The target is the IrrE N-terminal-like domain-containing protein from Pedobacter.

Target sequence: MPVVPLEIKKRNTLRGLFASIPDLKPFEQVIDILFSEFYSKDAIIIIDSQINSSHLAQTPRNMLSRNFELYIGIREREDPLDVLWSIFHEYGHLLQDRPTDQELIEGTYAKYLRELDAWGLGETKFLEFDILKPYLNNFKTYRTMCQNSYVVDR

Starting minibinder: DIERELRRQLRRYFYRRYGDYRDMRIYFYDDYFQLIVITRDGRRHYIYGDFYFDNGRLRVRLYIIFIDRR

Predicted complex (target, then binder):
């Protein structure tokens, strides 16, 4: 049964990502590791110029689905490195168990707590990379902005 | 024919997920295929996938999609 080798998946993904966002190239080794982790969980990676945010979805089984869909939104990012910070957030979601129904509903406290937990897990992963240490304040600023924008109304 | 069956499955997937499409081209490589789809709104989708046989049936899976602006 032919299975695309991981190195080929990563090569094709990174080539396309850096064609879209050249400023991420210096962080190629970090992104290579993160994408390896997503692919190890049987993900599809979707680099989407139509959306300005990233998210991780667990897909219902269908003919062409993988277990996870990682959407990387690249539309109108104020700072290209915000894309990388958003990938760390979604990596946090990759480590979480399946969400409960309440955790899926926008505006609930349960969803807010799940988002906060994903940021904490993503930051822990961020800190494994020495090359990223100079950007810790940038990462935390982006994290704080995202957490502060969440509205609990349910 | 592998190509014919791939086209059938990918047409079904794209119609189900995105509606009708304007054009679709498939490029085969040793370990993967690349698909370029132009949807009716003119957006280009660059899609990478693999295929395998399961009990004699061709199965298709995607692993990358790049969605470009028009």
């Amino acid at each position: 049964m032919p299975v695309v080798p991981l190195e080929i998946k990563k090569r094709n993904t990174l080539r396309g990502l850096f064609a879209s966002i050249p400023d991420l190239k210096p962080f190629e080794q970090v992104i290579d590791i993160l994408f390896s982790e997503f692919y190890s969980k049987d993900a599809i990676i979707i680099i989407d110029s139509q959306i300005n945010s990233s998210h991780l979805a667990q897909t219902p089984r269908n003919m062409l689905s993988r277990n996870f869909e990682l959407y990387i939104g690249i539309r109108e990012r104020e700072d290209p490195l915000d894309v990388l910070w958003s990938i760390f957030h979604e990596y946090g979601h990759l480590l979480q168990d399946r969400p409960t129904d309440q955790e899926l509903i926008e505006g609930t406290y349960a969803k807010y707590l799940r988002e906060l937990d994903a940021w904490g897990l993503g930051e822990t992963k961020f800190l494994e990379f020495d090359i990223l240490k100079p950007y810790l304040n940038n990462f935390k600023t982006y994290r704080t902005m995202c957490q502060n924008s969440y509205v609990v109304d349910r | 024919d592998i190509e014919r069956e791939l086209r059938r499955q990918l047409r079904r997937y794209f119609y189900r997920r995105y509606g009708d499409y304007r054009d679709m081209r498939i490029y085969f490589y040793d370990d993967y295929f690349q698909l370029i789809v132009i949807t009716r709104d003119g957006r280009r989708h660059y899609i990478y996938g693999d295929f395998y046989f399961d009990n004699g049936r061709l199965r298709v899976r995607l692993y990358i999609i790049f969605i470009d602006r028009r």

All structures and outcomes described here were computed, so they are predictions rather than measurements.

## Mutant 1: position 69

The way I see it, R to L at position 69 was a large loss for predicted binding relative to the starting design, the initial template. The binder's loop residue R69 had hydrogen-bonded through its backbone to target S49, whereas the mutant could not be placed reliably. Leucine can make that same bond, so the contact alone did not explain the loss.

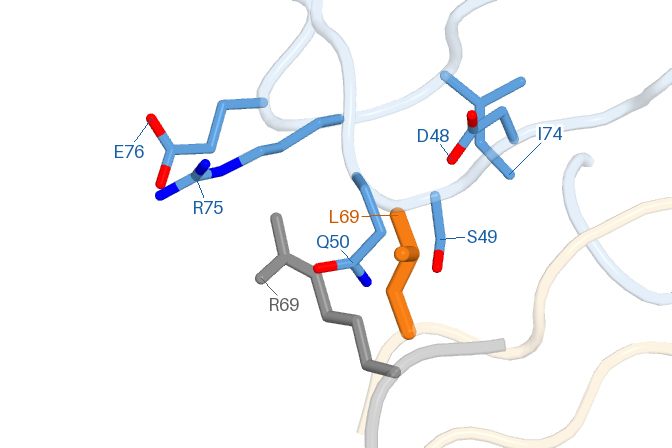
R to L at position 69, overlaid on the template's pose, with the old side chain gray, the new one orange and target residues, including S49 and E76, blue. These views use one predicted model apiece and draw its polar contacts as dashes; the text counts only contacts that most of the models share.

## Mutant 2: position 16

R to K at position 16 appeared to have no effect on predicted binding. Neither side chain made lasting contact with the target from this spot in helix 1, and the positive charge was preserved. The template stayed unchanged.

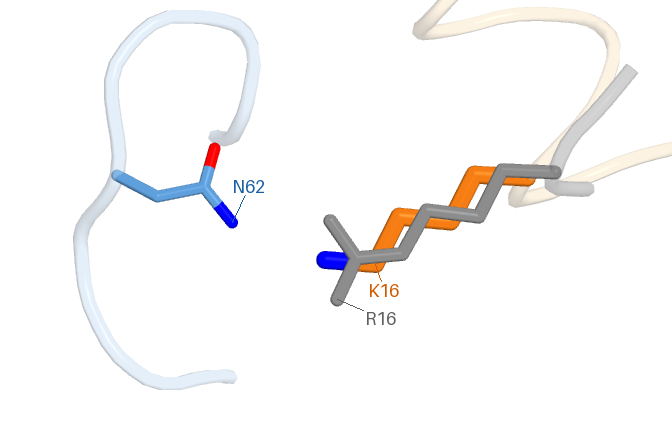
R to K at position 16, with target N62.

## Mutant 3: position 60

There was reason to expect that V to W at position 60 made binding neither stronger nor weaker. Valine, in strand 4, had rested against target L64, while tryptophan found no steady partner. Binder R17 also lost its bonds to target E69 and Y71, and binder D50 its hydrogen bond to target V4, suggesting that these were dispensable. Valine was retained.

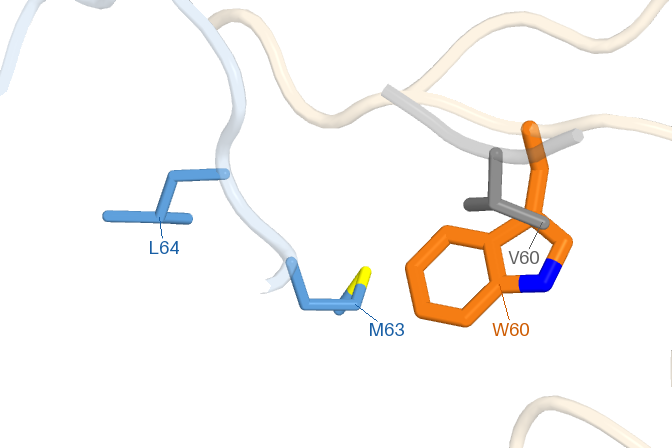
V to W at position 60, with target M63 and L64.

## Mutant 4: positions 53 and 61

F to L at position 53 with R to K at position 61 may have left the binder as potent as the template, by prediction. Binder F53 had only grazed target M1, so leucine gave up little. Binder K61 gained a salt bridge to target D42 but, like arginine, sat against the positively charged target R66. Neither substitution was kept.

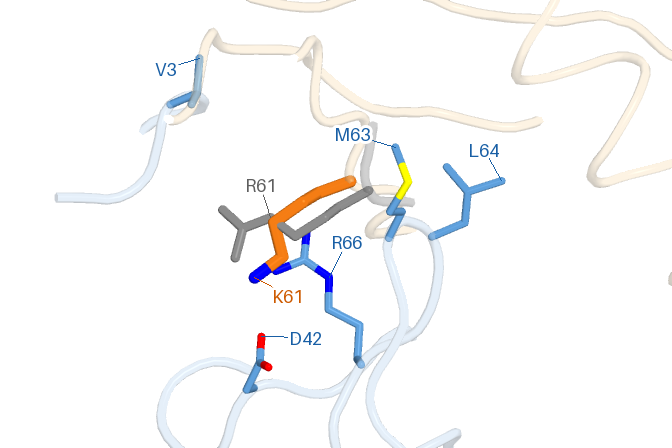
R to K at position 61, with target D42 and R66.

## Mutant 5: position 32

Predicted binding worsened with Y to W at position 32. The loop tyrosine had leaned on target I8; tryptophan met target V4 instead, and neighboring binder D31 picked up target V3. The larger ring probably fitted this spot less well, despite finding a new partner. Tyrosine stayed.

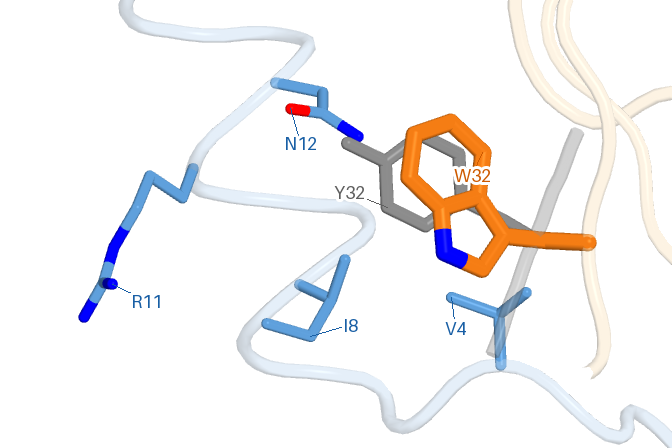
Y to W at position 32, with target V4 and I8.

## Mutant 6: position 66

As I read the prediction, F to Y at position 66 was a large loss for binding. In strand 4, binder F66 had lain against target T13, G16 and I47. The mutant had no dependable bound arrangement and was dropped. Tyrosine adds only a hydroxyl, which may have lacked room or a hydrogen-bonding partner there.

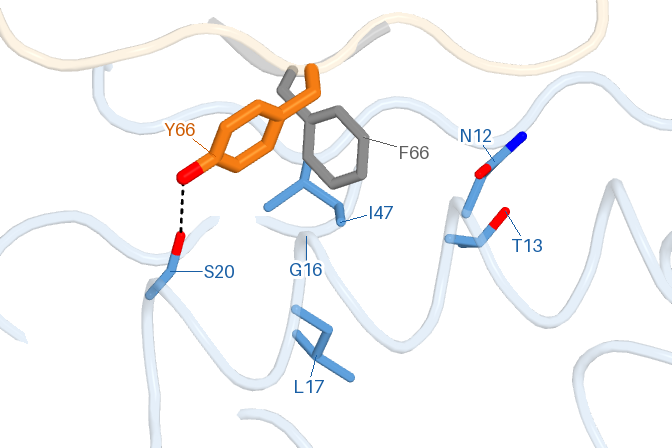
F to Y at position 66, with target T13, G16 and I47.

## Mutant 7: position 63

Y to K at position 63 appeared to impair predicted binding severely. Binder Y63 had nestled against target V4, K9 and Y39 and hydrogen-bonded to target N12, while its backbone paired with target I45. With lysine, the binder's placement became uncertain. A flexible, charged chain was probably a poor replacement for a ring, especially beside target K9. The template stood.

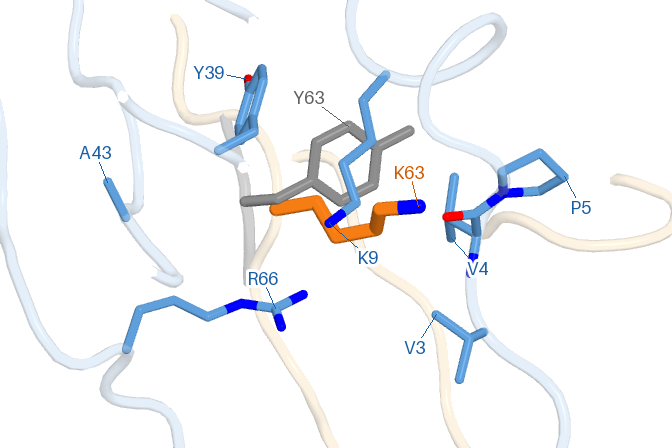
Y to K at position 63, overlaid on the template's pose, with target V4, K9 and Y39.

## Mutant 8: position 63

There was reason to expect that Y to F at position 63 made binding stronger. Phenylalanine kept the packing with target V4 and K9 and the backbone bonds to target Y39 and I45, but lost the hydrogen bond to target N12 and the packing with Y39. Burying a hydroxyl means stripping away water, and perhaps its bond had not repaid that cost. This mutant became the template.

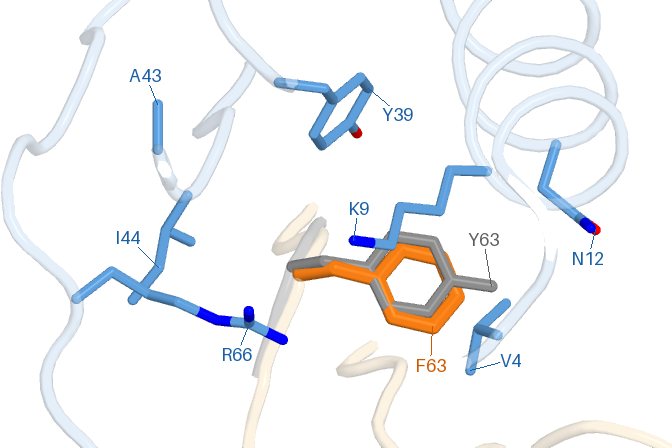
Y to F at position 63, with target V4, K9, N12 and Y39.

## Mutant 9: positions 43 and 63

R to E at position 43 with F to V at position 63 may have rendered the binder far less potent than the template, according to the prediction. Binder R43 had touched and hydrogen-bonded to target Q50, and binder F63 had covered target V4 and K9. No trustworthy complex emerged, and the pair was discarded. Losing the ring was a plausible cause, as with lysine, but the charge reversal could also have contributed.

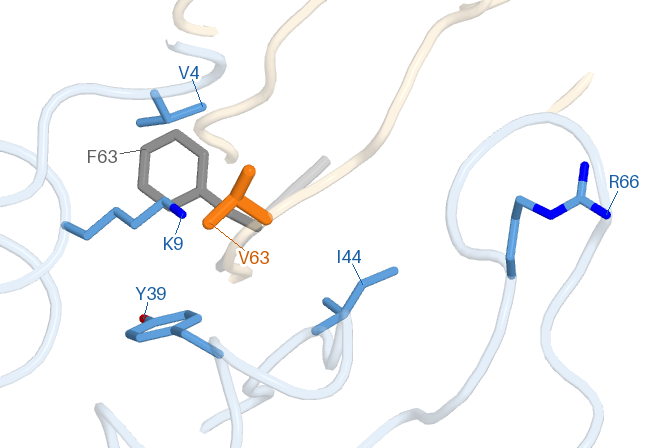
F to V at position 63, with target V4, K9 and Y39.

## Mutant 10: positions 46 and 66

To my eye, Y to T at position 46 with F to I at position 66 was a gain for predicted binding. Position 46, in strand 3, had no steady target partner before or after. Binder I66 kept target I47 but gave up T13 and G16. Elsewhere, binder R69 gained a hydrogen bond to the backbone of target I74, and binder I67 lost contact with target I46.

Threonine and isoleucine are beta-branched and suit strands, which may have helped, though neither could be credited alone. Both joined F63 in the template.

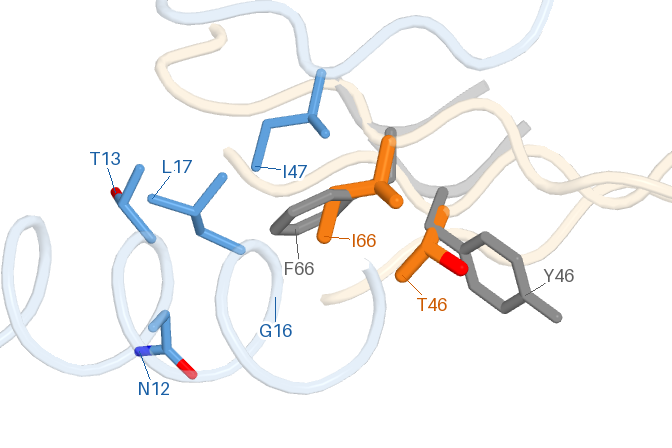
F to I at position 66 and Y to T at position 46, with target T13, G16 and I47.

## Mutant 11: position 60

Predicted binding held with V to W at position 60 on the new template. This time tryptophan kept valine's contact with target L64 and also reached target M63. Gains elsewhere, including a salt bridge from binder D50 to target R66, may have balanced losses such as the bonds from binder R17 to target E69 and Y71. Valine again stayed.

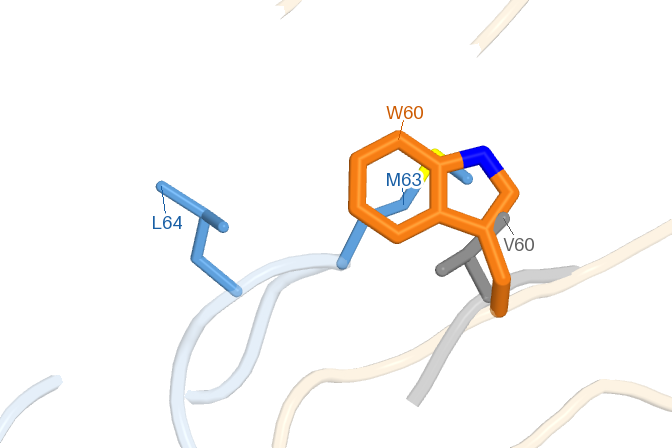
V to W at position 60, with target M63 and L64.

## Mutant 12: position 52

Y to F at position 52 appeared to leave predicted binding unchanged. Either ring, in strand 3, only brushed target M1, so the hydroxyl seemed unimportant. Binder R69 lost its bond to target I74 without evident cost. The substitution was not carried forward.

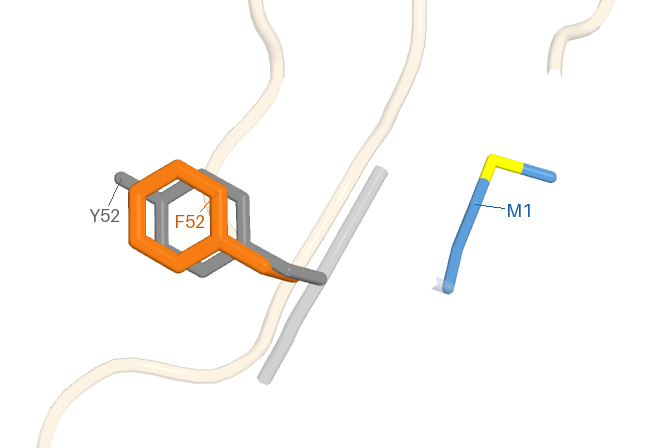
Y to F at position 52, with target M1.

## Mutant 13: position 62

There was reason to expect that L to A at position 62 made binding weaker. Binder L62 had made a backbone hydrogen bond to target R66, whereas alanine merely skimmed target I44. Binder V60 and R61 also lost contact with target L64 and R66, respectively. Leucine's bulk may have kept this stretch of strand 4 seated, and it was retained.

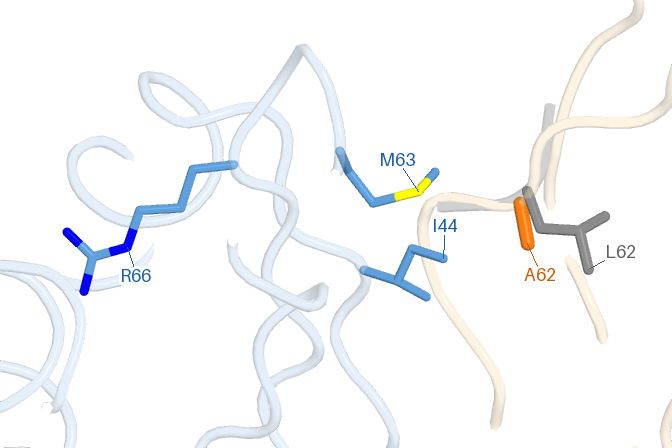
L to A at position 62, with target I44, M63 and R66.

## Mutant 14: position 52

Y to K at position 52 may have rendered the modelled binder less potent than the template. The faint contact with target M1 vanished, as did the contacts of binder R17 and V60. Similar losses had been tolerated before, so they explained little. Since phenylalanine had been acceptable here, a ring may have supported the binder's own structure. Tyrosine stayed.

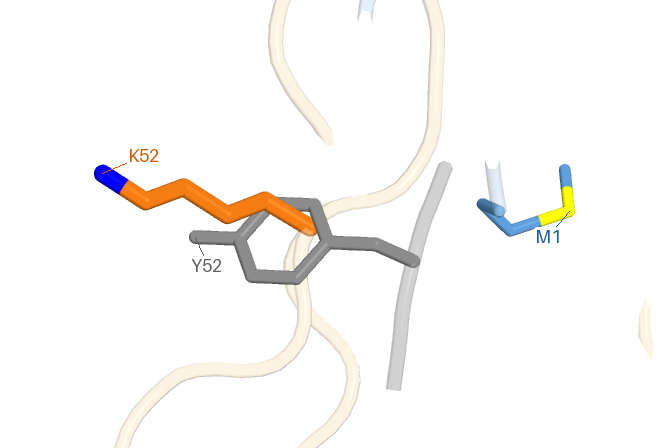
Y to K at position 52, with target M1.

## Mutant 15: position 48

Computed binding worsened with Y to I at position 48. Both side chains met target N12 from strand 3, so the contacts did not account for the difference. A flat ring may simply have covered the asparagine's amide better. The template was unchanged.

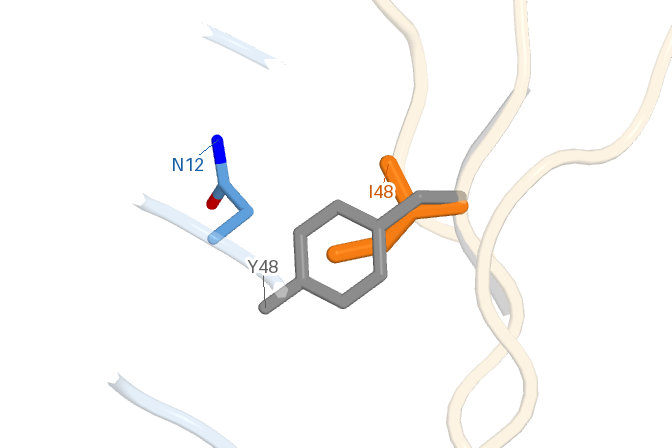
Y to I at position 48, with target N12.

## Mutant 16: position 64

The way I see it, I to L at position 64 was a gain for predicted binding. Binder I64 had touched the target's helical residues N12 and T13. Leucine kept these and reached I45 and I47 in the target's strand, while binder F63 regained its packing with target Y39 and binder V60 lost target L64.

Leucine is the same size as isoleucine but branches farther from the backbone, which probably let it fit better between helix and strand. This mutant became the template.

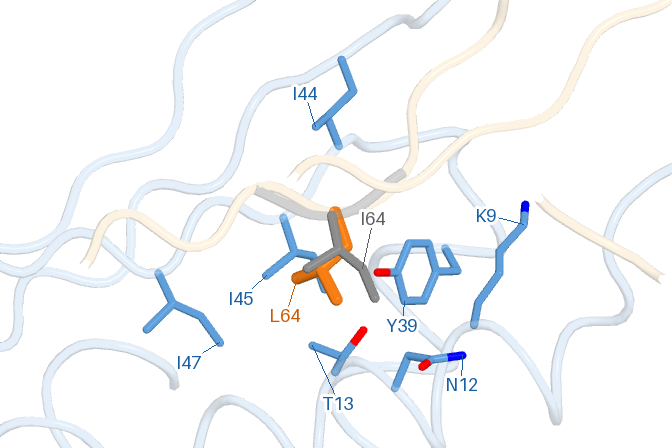
I to L at position 64, with target N12, T13, I45 and I47.

## Mutant 17: positions 61 and 69

R to D at position 61 with R to K at position 69 appeared to have no net effect on predicted binding. Binder D61 replaced a like-charge encounter with a salt bridge to target R66, and binder K69 kept the backbone bond to target S49. Water weakens surface charge interactions, which may be why the better charge match brought no visible benefit. Neither substitution was kept.

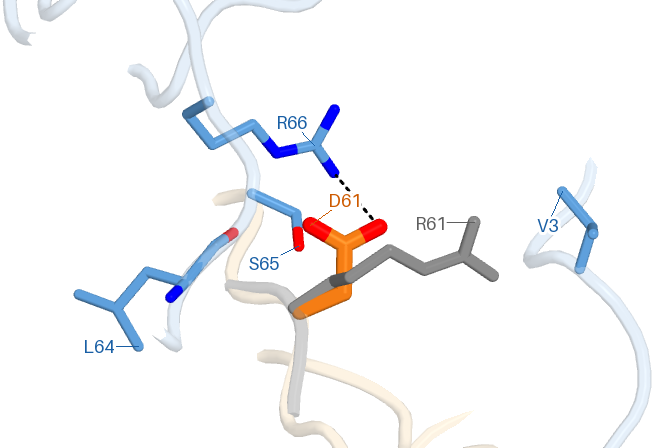
R to D at position 61, with target S65 and R66.

## Mutant 18: positions 13 and 64

There was reason to expect that Y to F at position 13 with L to H at position 64 made binding weaker. In helix 1, binder F13 kept target L64 but lost M63. Binder H64 hydrogen-bonded to the backbone of target I45 and still touched T13 and I47, but no longer packed against N12 or I45. A polar ring may have suited this site poorly, though the substitutions were not separated. Both were dropped.

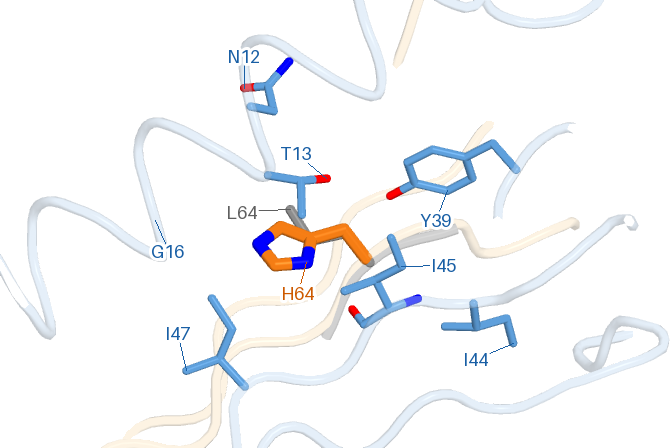
L to H at position 64, with target N12, T13, I45 and I47.

## Mutant 19: position 68

D to E at position 68 may have left the binder's predicted potency level with the template's. The loop aspartate had made a backbone hydrogen bond to target S49, which glutamate only grazed. The charge was preserved, and this peripheral bond seemed to matter little. Aspartate stayed.

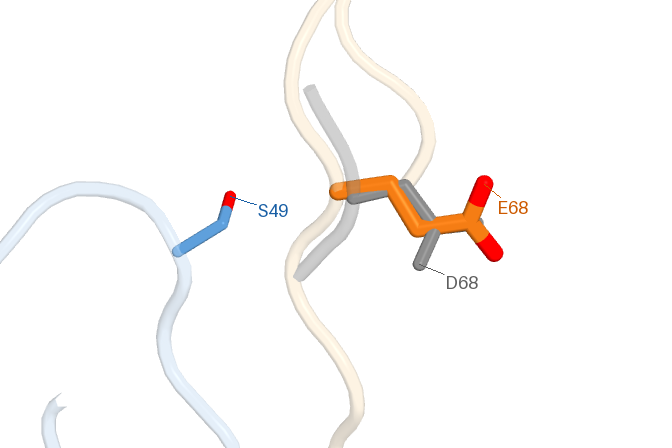
D to E at position 68, with target S49.

## What this target wants

The best design was mutant 16, predicted to bind far better than the start. It carried Y to T at position 46, Y to F at position 63, I to L at position 64 and F to I at position 66.

Final sequence: DIERELRRQLRRYFYRRYGDYRDMRIYFYDDYFQLIVITRDGRRHTIYGDFYFDNGRLRVRLFLIIIDRR

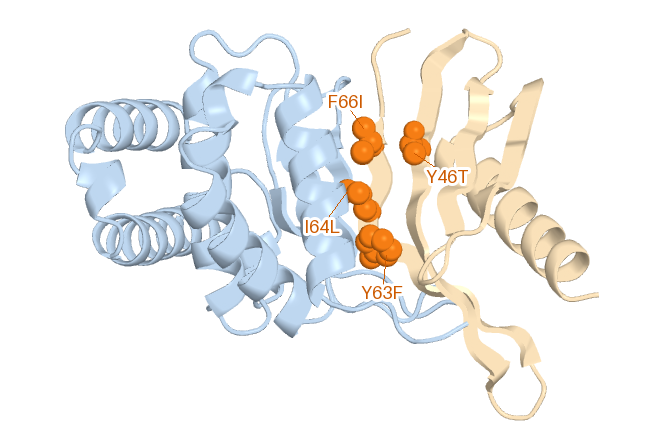
The final complex, with the target pale blue, the binder pale orange and side chains that differ from the start as orange spheres.

The predictions favored a binder whose strand 4 paired its backbone with target I45, I47 and S49 and carried well-fitted hydrophobic side chains. That meant leucine at 62, phenylalanine at 63 against target V4, K9 and Y39, and leucine at 64 between the target's helix and strand. Isoleucine served at 66, though it was only tested alongside threonine at 46. Binder I65 and I67 shared in the pairing but were never varied.

Around that strand, the predictions favored tyrosine at binder positions 32 and 48, an aromatic ring at 52 and possibly a positive side chain at 69. Positions 16, 53, 60, 61 and 68 tolerated the substitutions tried, and added salt bridges brought no evident gain. The changes to avoid most were removing the ring at 63, tyrosine at 66 and leucine at 69, followed by alanine at 62 and probably a polar residue at 64.